Side-chain swaps in an antibody Fv against arginyl-tRNA synthetase

The target is arginyl-tRNA synthetase from unclassified Flavobacteriaceae, possibly a single domain of it: MIKNLSYNSKKNKAVLFELVGRPLSLIERFKLRGIGSNKLVITDASKEIVELLRLDNNINYCNIEIRKNGIIIRFRSLLETYGLIIPYYKLVIYKGESKIYSFYKDQHYVKFLVNNKNSTLFVNKVVRLKTEYQKKMGLN

The starting Fv has a heavy chain (HC) and a light chain (LC), each numbered sequentially: VH: EVQLQESGPSLVKPSQTLSLTCSVTGDGIRDDRWSWIRKFPGNKLEYMGYINQDGFTFYHPSLKSRISITRDTSKNQYYLQLNSVTTEDTATYYCASGEGSVWGAGTTVTVSS VL: DIVLTQSPATLSVTPGDSVSLSCRASQSIVELLHWYQQKSHESPRLLIKYADIRASGIPSRFSGSGSGTDFTLSINSVETEDFGMYFCQQYALYLSTFGGGTKLEIK

In silico complex, binder last:
Amino acid sequence: MIKNLSYNSKKNKAVLFELVGRPLSLIERFKLRGIGSNKLVITDASKEIVELLRLDNNINYCNIEIRKNGIIIRFRSLLETYGLIIPYYKLVIYKGESKIYSFYKDQHYVKFLVNNKNSTLFVNKVVRLKTEYQKKMGLN
Amino acid sequence: EVQLQESGPSLVKPSQTLSLTCSVTGDGIRDDRWSWIRKFPGNKLEYMGYINQDGFTFYHPSLKSRISITRDTSKNQYYLQLNSVTTEDTATYYCASGEGSVWGAGTTVTVSS
Amino acid sequence: DIVLTQSPATLSVTPGDSVSLSCRASQSIVELLHWYQQKSHESPRLLIKYADIRASGIPSRFSGSGSGTDFTLSINSVETEDFGMYFCQQYALYLSTFGGGTKLEIK
């Protein structure tokens, strides 16, 4: 699901909770050494996302937030913030031969550069959390 | 491995429509763009636009009023249509994919009376 | 539009020399830069992607560096097969642009 997340409304909070679970607690964030990625340069994306991104004239960025049951990929369109909301059971991750990672939810995807150690560690953390979630839920 | 081959007329008259075909053979490149690029006399390259697997298109702003990029997935073909050509559209036309890793052989199109 | 300026326009060298080709962007493109070789009557050949990643099958004498606005293609010990045109490309989500090219020729 792609959603306008510019406002921290009760409706947006309810949708995020339903799809990807609660925000992580302070203790959980500490144990994970943070729950948000650095800025990631978007190199490609699916149609609906590209139509939002092309309204800007420059390089496009995203950030990834970890939730209890999934992730949120946030990006800007003009002055607004949108999110691709991905529960772990729907998350597919591909790594190519280059520094490009692709994150999919069904037909929706974002491709981005992972060009430093912190971003590599963060993506590896997401991969680990996805695997742990699937084991815990008996989905493997 | 993916292979690309351009085909179409080598001579087009001014004010007519240039129509080119890119035929794709071999294993497909996953989640790729199929691009059209042209090389003018004097070695200047221009990125004309692309179509992706979702059918989304993007066109160079200077060509937006005249260009159309389409596809026929049943034939593995991608098409370029450039309306109202002038002699300034004389170039070698390439299709490309794989983030620039795969190019067709190119087809030279002359726009002349 | 993002303008890419390549320099020098022509570079004359003897086989065995090591050379560097420059590409400068009019604004930051992070690492979204590709390098191509094009010989006469051939299609462009991808050498380097995303500033510093050698494309599949490209000899190790080719390397790329840079980020932001300043990028370099390096050829260590030029071979006779390396002569031709070299282009940089900024690879963008929507509009892509090419540099004007550098001709690498035998002295």

All structures and effects described here are computed rather than measured, and real binding may differ.

The first candidate combines HC N52R with LC Y94H, and predicted affinity rises. HC Asn52 only grazes target Tyr109, whereas the longer, cationic arginine forms a salt bridge with target Asp44 and hydrogen bonds to Tyr109 and the Ala45 backbone. LC His94 stays against target Arg54, trading the tyrosine's hydrogen bonds to the Asp56 and Asn58 backbones for bonds to Asn60 and the Leu53 backbone. Neither swap can be credited alone, and both enter the incumbent, the best design so far.

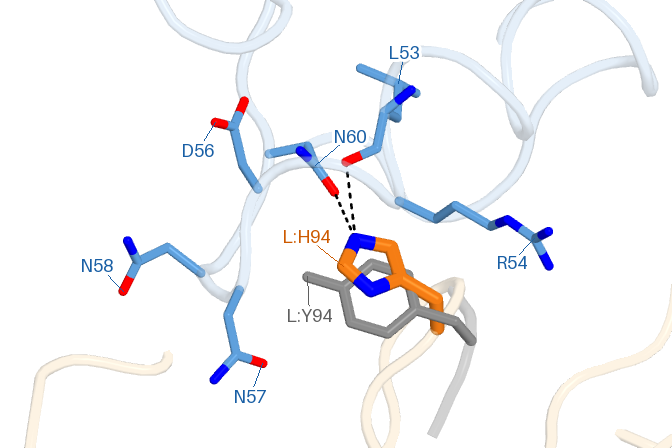
LC Y94H near target Leu53, Arg54 and Asn60, with the old side chain gray, the new one orange and target residues blue. Throughout, dashed lines are the polar contacts of just the one model drawn; some don't hold up in repeat predictions, and the text doesn't count them.

With HC F56Y and LC L93R, predicted affinity falls sharply. HC Tyr56 keeps the phenylalanine's contacts with target Val50, Glu51 and Arg54, adding Lys47 and a hydrogen bond to Arg54. LC Arg93, however, leaves the leucine's site on target Thr43, Asp44, Val50 and Leu53 for the loop from Asn57 to Ile59. A charge may suit this partly apolar site poorly, although either swap could be responsible. Both are discarded.

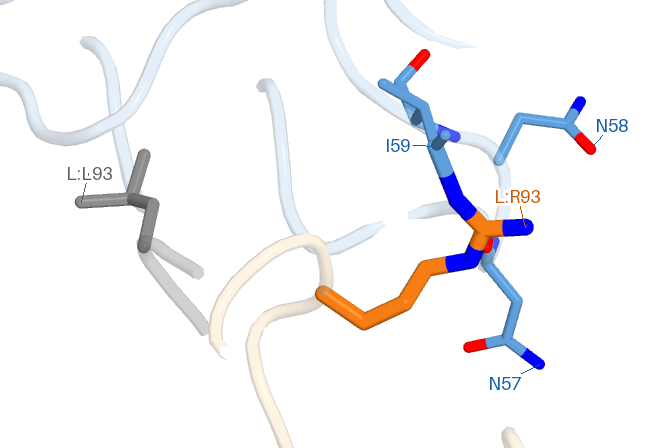
LC L93R beside target Asn57, Asn58 and Ile59, with the old binder superimposed on the new pose.

Pairing LC V30Q with LC H94F is predicted to be neutral, so the incumbent stands. LC Gln30 retains the valine's contact with target Val41 but loses Tyr61. LC Phe94 gives up the histidine's hydrogen bonds and lies against target Val50, Leu53 and Arg54. The two effects may be small, or may cancel.

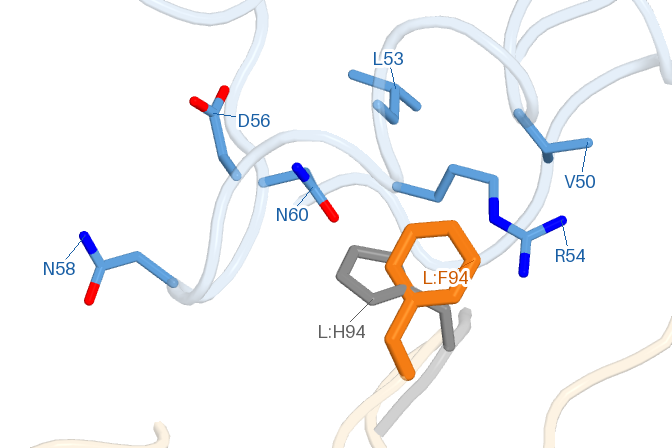
LC H94F among target Val50, Leu53, Arg54 and Asn60.

When LC H94F is made alone, the modelled interface improves. The phenyl ring again meets target Val50, Leu53 and Arg54, suggesting that covering this helical surface is worth more than the histidine's hydrogen bonds. By comparison, LC V30Q probably offsets this gain in the previous candidate. LC Phe94 joins the incumbent.

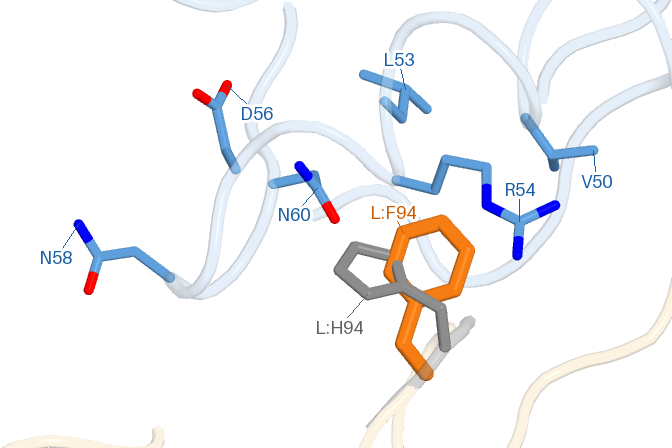
LC H94F beside the target helix bearing Val50, Leu53 and Arg54.

HC R52Y and HC D54K together are predicted to be strongly deleterious and are not retained. HC Tyr52 still reaches target Ala45 and Val50, but offers Asp44 a hydrogen bond in place of a salt bridge. HC Asp54 rests against target Lys47 and bonds to it through its own backbone, whereas HC Lys54 scarcely reaches it. Lost charge pairing and a lysine placed near another lysine are both plausible causes.

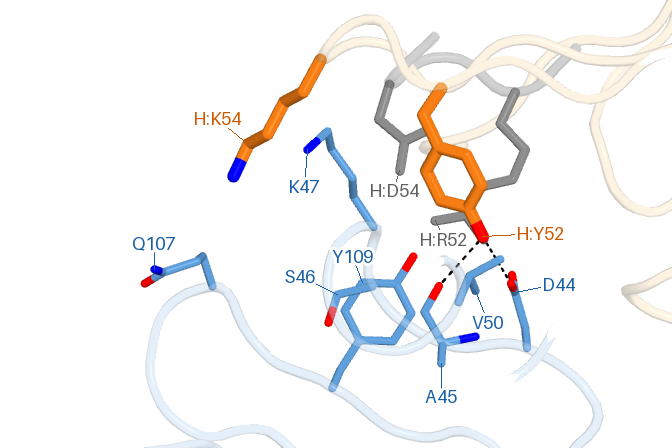
HC R52Y and HC D54K with target Asp44, Ala45, Lys47 and Val50.

The next candidate carries HC F56R, and the modelled interface deteriorates. Ring packing against target Val50, Glu51 and Arg54 gives way to a salt bridge with Glu51, which also brings the new positive charge close to Arg54. Repulsion and lost packing apparently outweigh the ion pair, and the phenylalanine stays.

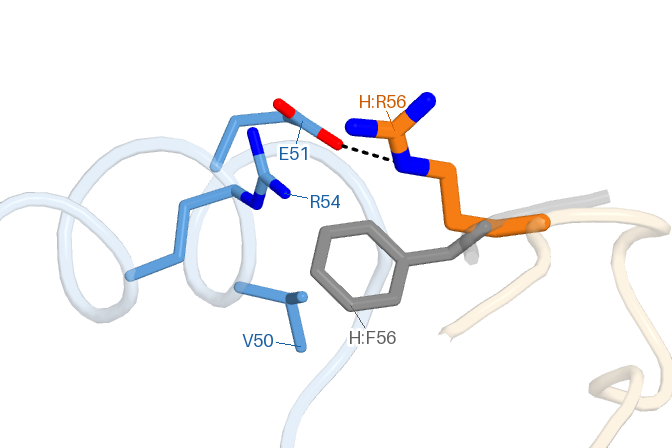
HC F56R facing target Val50, Glu51 and Arg54.

LC L93I leaves predicted affinity essentially unchanged. The isoleucine remains on target Asp44 but exchanges Val50 and Leu53 for Ile42 and Thr43. One set of packing contacts seems to substitute for the other, and the incumbent keeps its leucine.

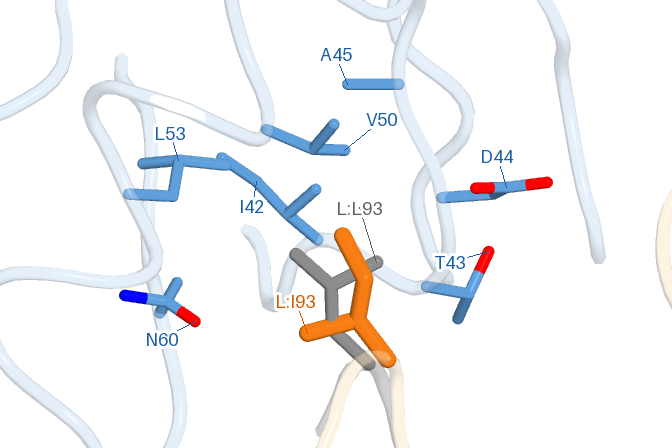
LC L93I among target Ile42, Thr43, Asp44, Val50 and Leu53.

Under HC R33T and LC V30M, the modelled interface deteriorates markedly. HC Arg33 pairs with target Asp44 and bonds to the Thr43 backbone, while the short threonine makes no lasting contact. LC Met30 keeps target Val41 and adds Tyr61, but the salt bridges from LC Glu31 and LC Asp52 to target Lys99 disappear. Removing the arginine is a likely cause, though it is not tested alone, and both swaps are dropped.

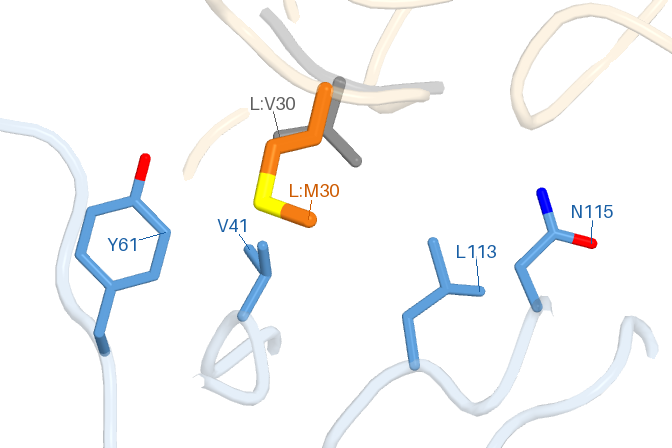
LC V30M near target Val41, Tyr61, Leu113 and Asn115.

HC T57N is predicted to be neutral and is not adopted. The threonine only brushes target Arg54, whereas the asparagine hydrogen bonds to it through the binder's backbone. Such a bond may gain little over bonding to water.

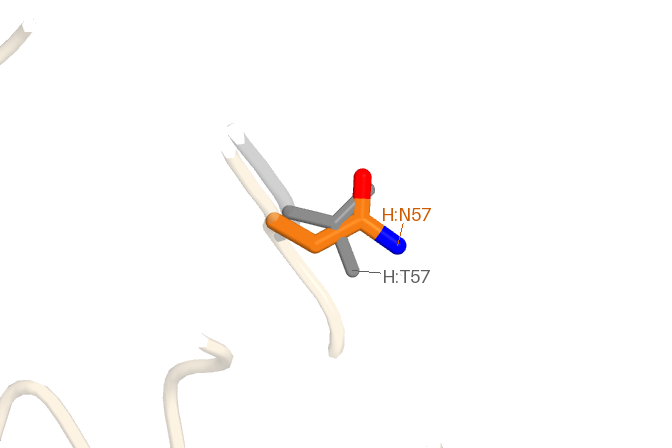
HC T57N, with no target residue near enough to be drawn.

Predicted affinity holds steady with LC L32I. The leucine lies against target Val41 and Ile59, while its isomer only skims Val41 and Thr43. New contacts nearby, including LC Ala92 with target Ile59, may compensate. The incumbent is unchanged.

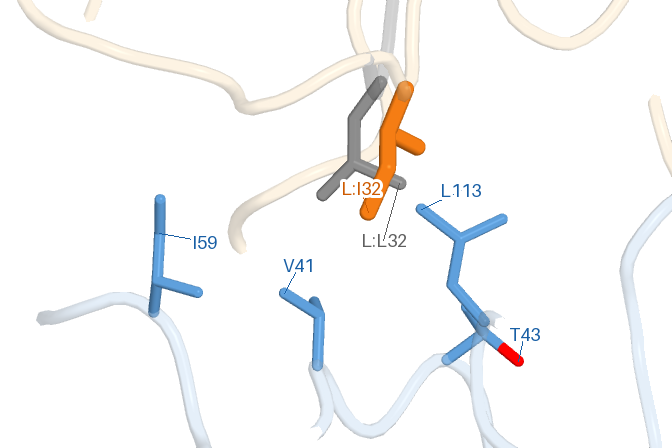
LC L32I with target Val41, Thr43 and Ile59.

After LC E31S, the modelled interface is neither better nor worse, and the glutamate is retained. The serine loses the salt bridge to target Lys99 and replaces packing against Asn115 with a hydrogen bond. That bridge appears dispensable, perhaps because LC Asp52 also pairs with the same lysine.

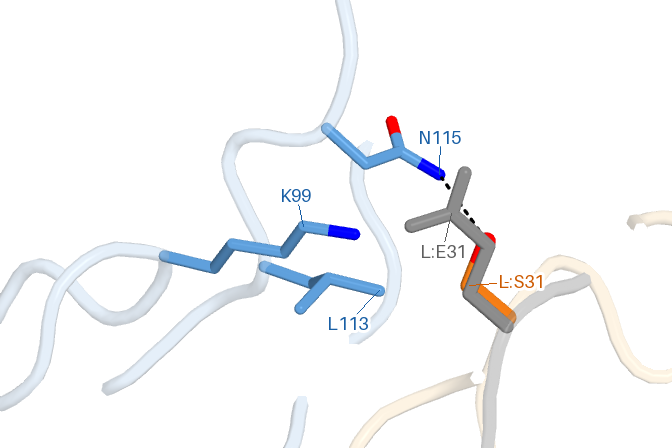
LC E31S beside target Lys99, Leu113 and Asn115.

The combination of LC Y50G and LC L93F is predicted to be neutral. Glycine removes the tyrosine's contacts with target Ser98 and Ile100, and LC Phe93 moves from the leucine's site on target Asp44, Val50 and Leu53 to Asn57, Asn58 and Ile59. The contacts do not readily explain why so much change costs so little. Neither swap is carried forward.

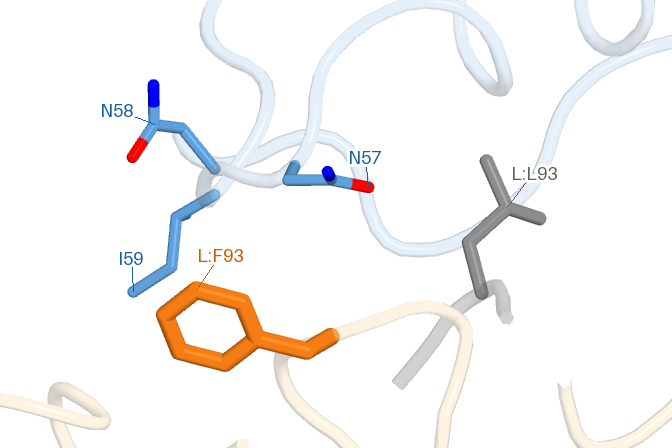
LC L93F by target Asn57, Asn58 and Ile59, with the old binder overlaid on the new pose.

LC S28F makes no appreciable difference to predicted affinity. The serine only grazes target Ile59, and even the larger ring makes just glancing contact with Ile59 and Tyr61. The position seems peripheral, and the serine remains.

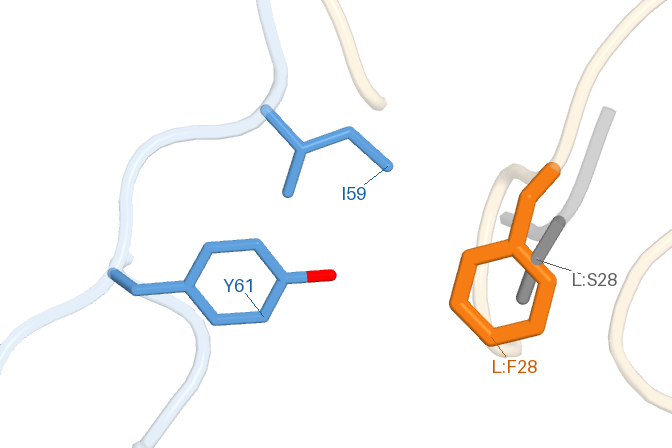
LC S28F near target Ile59 and Tyr61.

When HC R52N accompanies LC E31H, predicted affinity falls steeply, and the incumbent stands. The restored HC Asn52 forfeits the arginine's salt bridge to target Asp44, its bond to the Ala45 backbone and its contact with Val50. LC His31 loses the bridge to target Lys99 and bonds to Asn115. Because serine makes that same exchange without penalty, the missing arginine is the likelier cause.

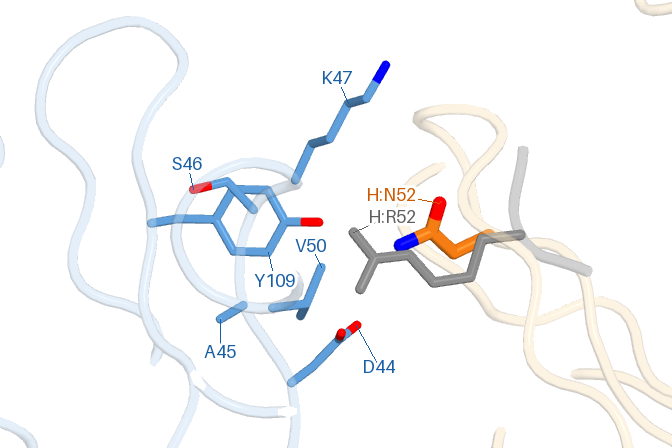
HC R52N with target Asp44, Ala45, Val50 and Tyr109.

HC D31K with HC F56Y is predicted to be deleterious, and neither is kept. Neither residue at HC position 31 contacts the target consistently. HC Tyr56 preserves the ring's packing and adds a hydrogen bond to target Arg54, yet HC Arg52 and LC Leu93 both lose target Val50, and HC Asp54 loses its bond to target Lys47. The hydroxyl may disturb neighbouring packing, or the charge reversal may act at a distance.

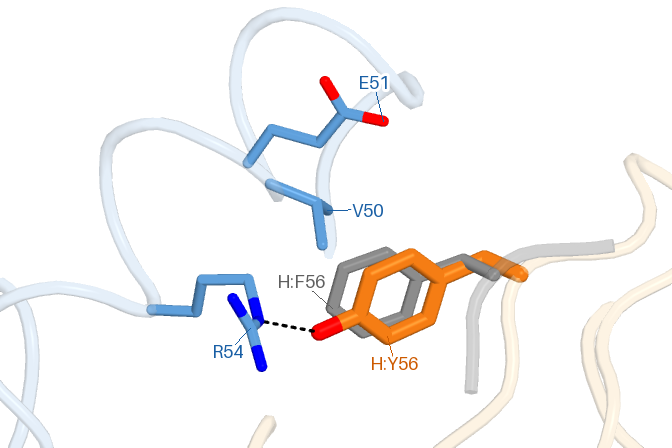
HC F56Y against target Val50, Glu51 and Arg54.

The best design overall differs from the start by HC N52R and LC Y94F. Its interface is modelled with confidence, and its predicted affinity is far above that of the starting Fv: VH: EVQLQESGPSLVKPSQTLSLTCSVTGDGIRDDRWSWIRKFPGNKLEYMGYIRQDGFTFYHPSLKSRISITRDTSKNQYYLQLNSVTTEDTATYYCASGEGSVWGAGTTVTVSS VL: DIVLTQSPATLSVTPGDSVSLSCRASQSIVELLHWYQQKSHESPRLLIKYADIRASGIPSRFSGSGSGTDFTLSINSVETEDFGMYFCQQYALFLSTFGGGTKLEIK

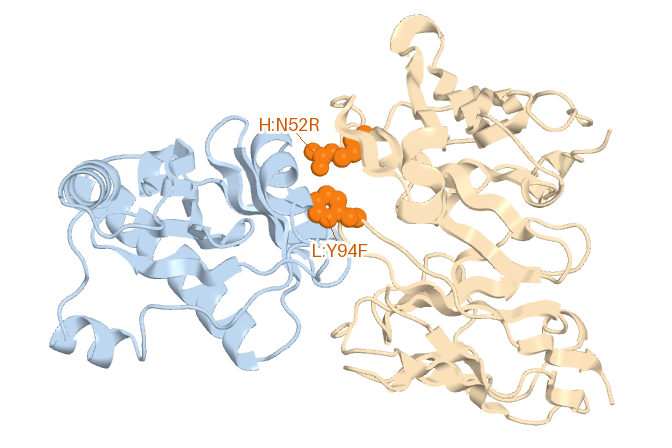
The final complex, with the target pale blue, the binder pale orange, and HC Arg52 and LC Phe94 as orange spheres.

Taken together, the predictions favor arginines at HC positions 33 and 52, where they pair with target Asp44 and bond to the adjacent backbone. Every candidate that removes one fares much worse, although each also carries a second swap. They also favor phenylalanine at HC position 56 and LC position 94, covering the target helix from Val50 to Arg54, with a hydrophobic residue alongside at LC position 93, where leucine, isoleucine and, in one pairing, phenylalanine all serve.

LC positions 28, 31, 32 and 50 and HC position 57 appear to tolerate the swaps tried, without predicted gain. The models argue against arginine at HC position 56 and, less certainly because the swaps come in pairs, against tyrosine there, lysine at HC positions 31 and 54, arginine at LC position 93 and glutamine at LC position 30. Positive charge is thus expected to help around target Asp44, while the neighbouring helix, which carries Lys47 and Arg54, is better met with apolar rings.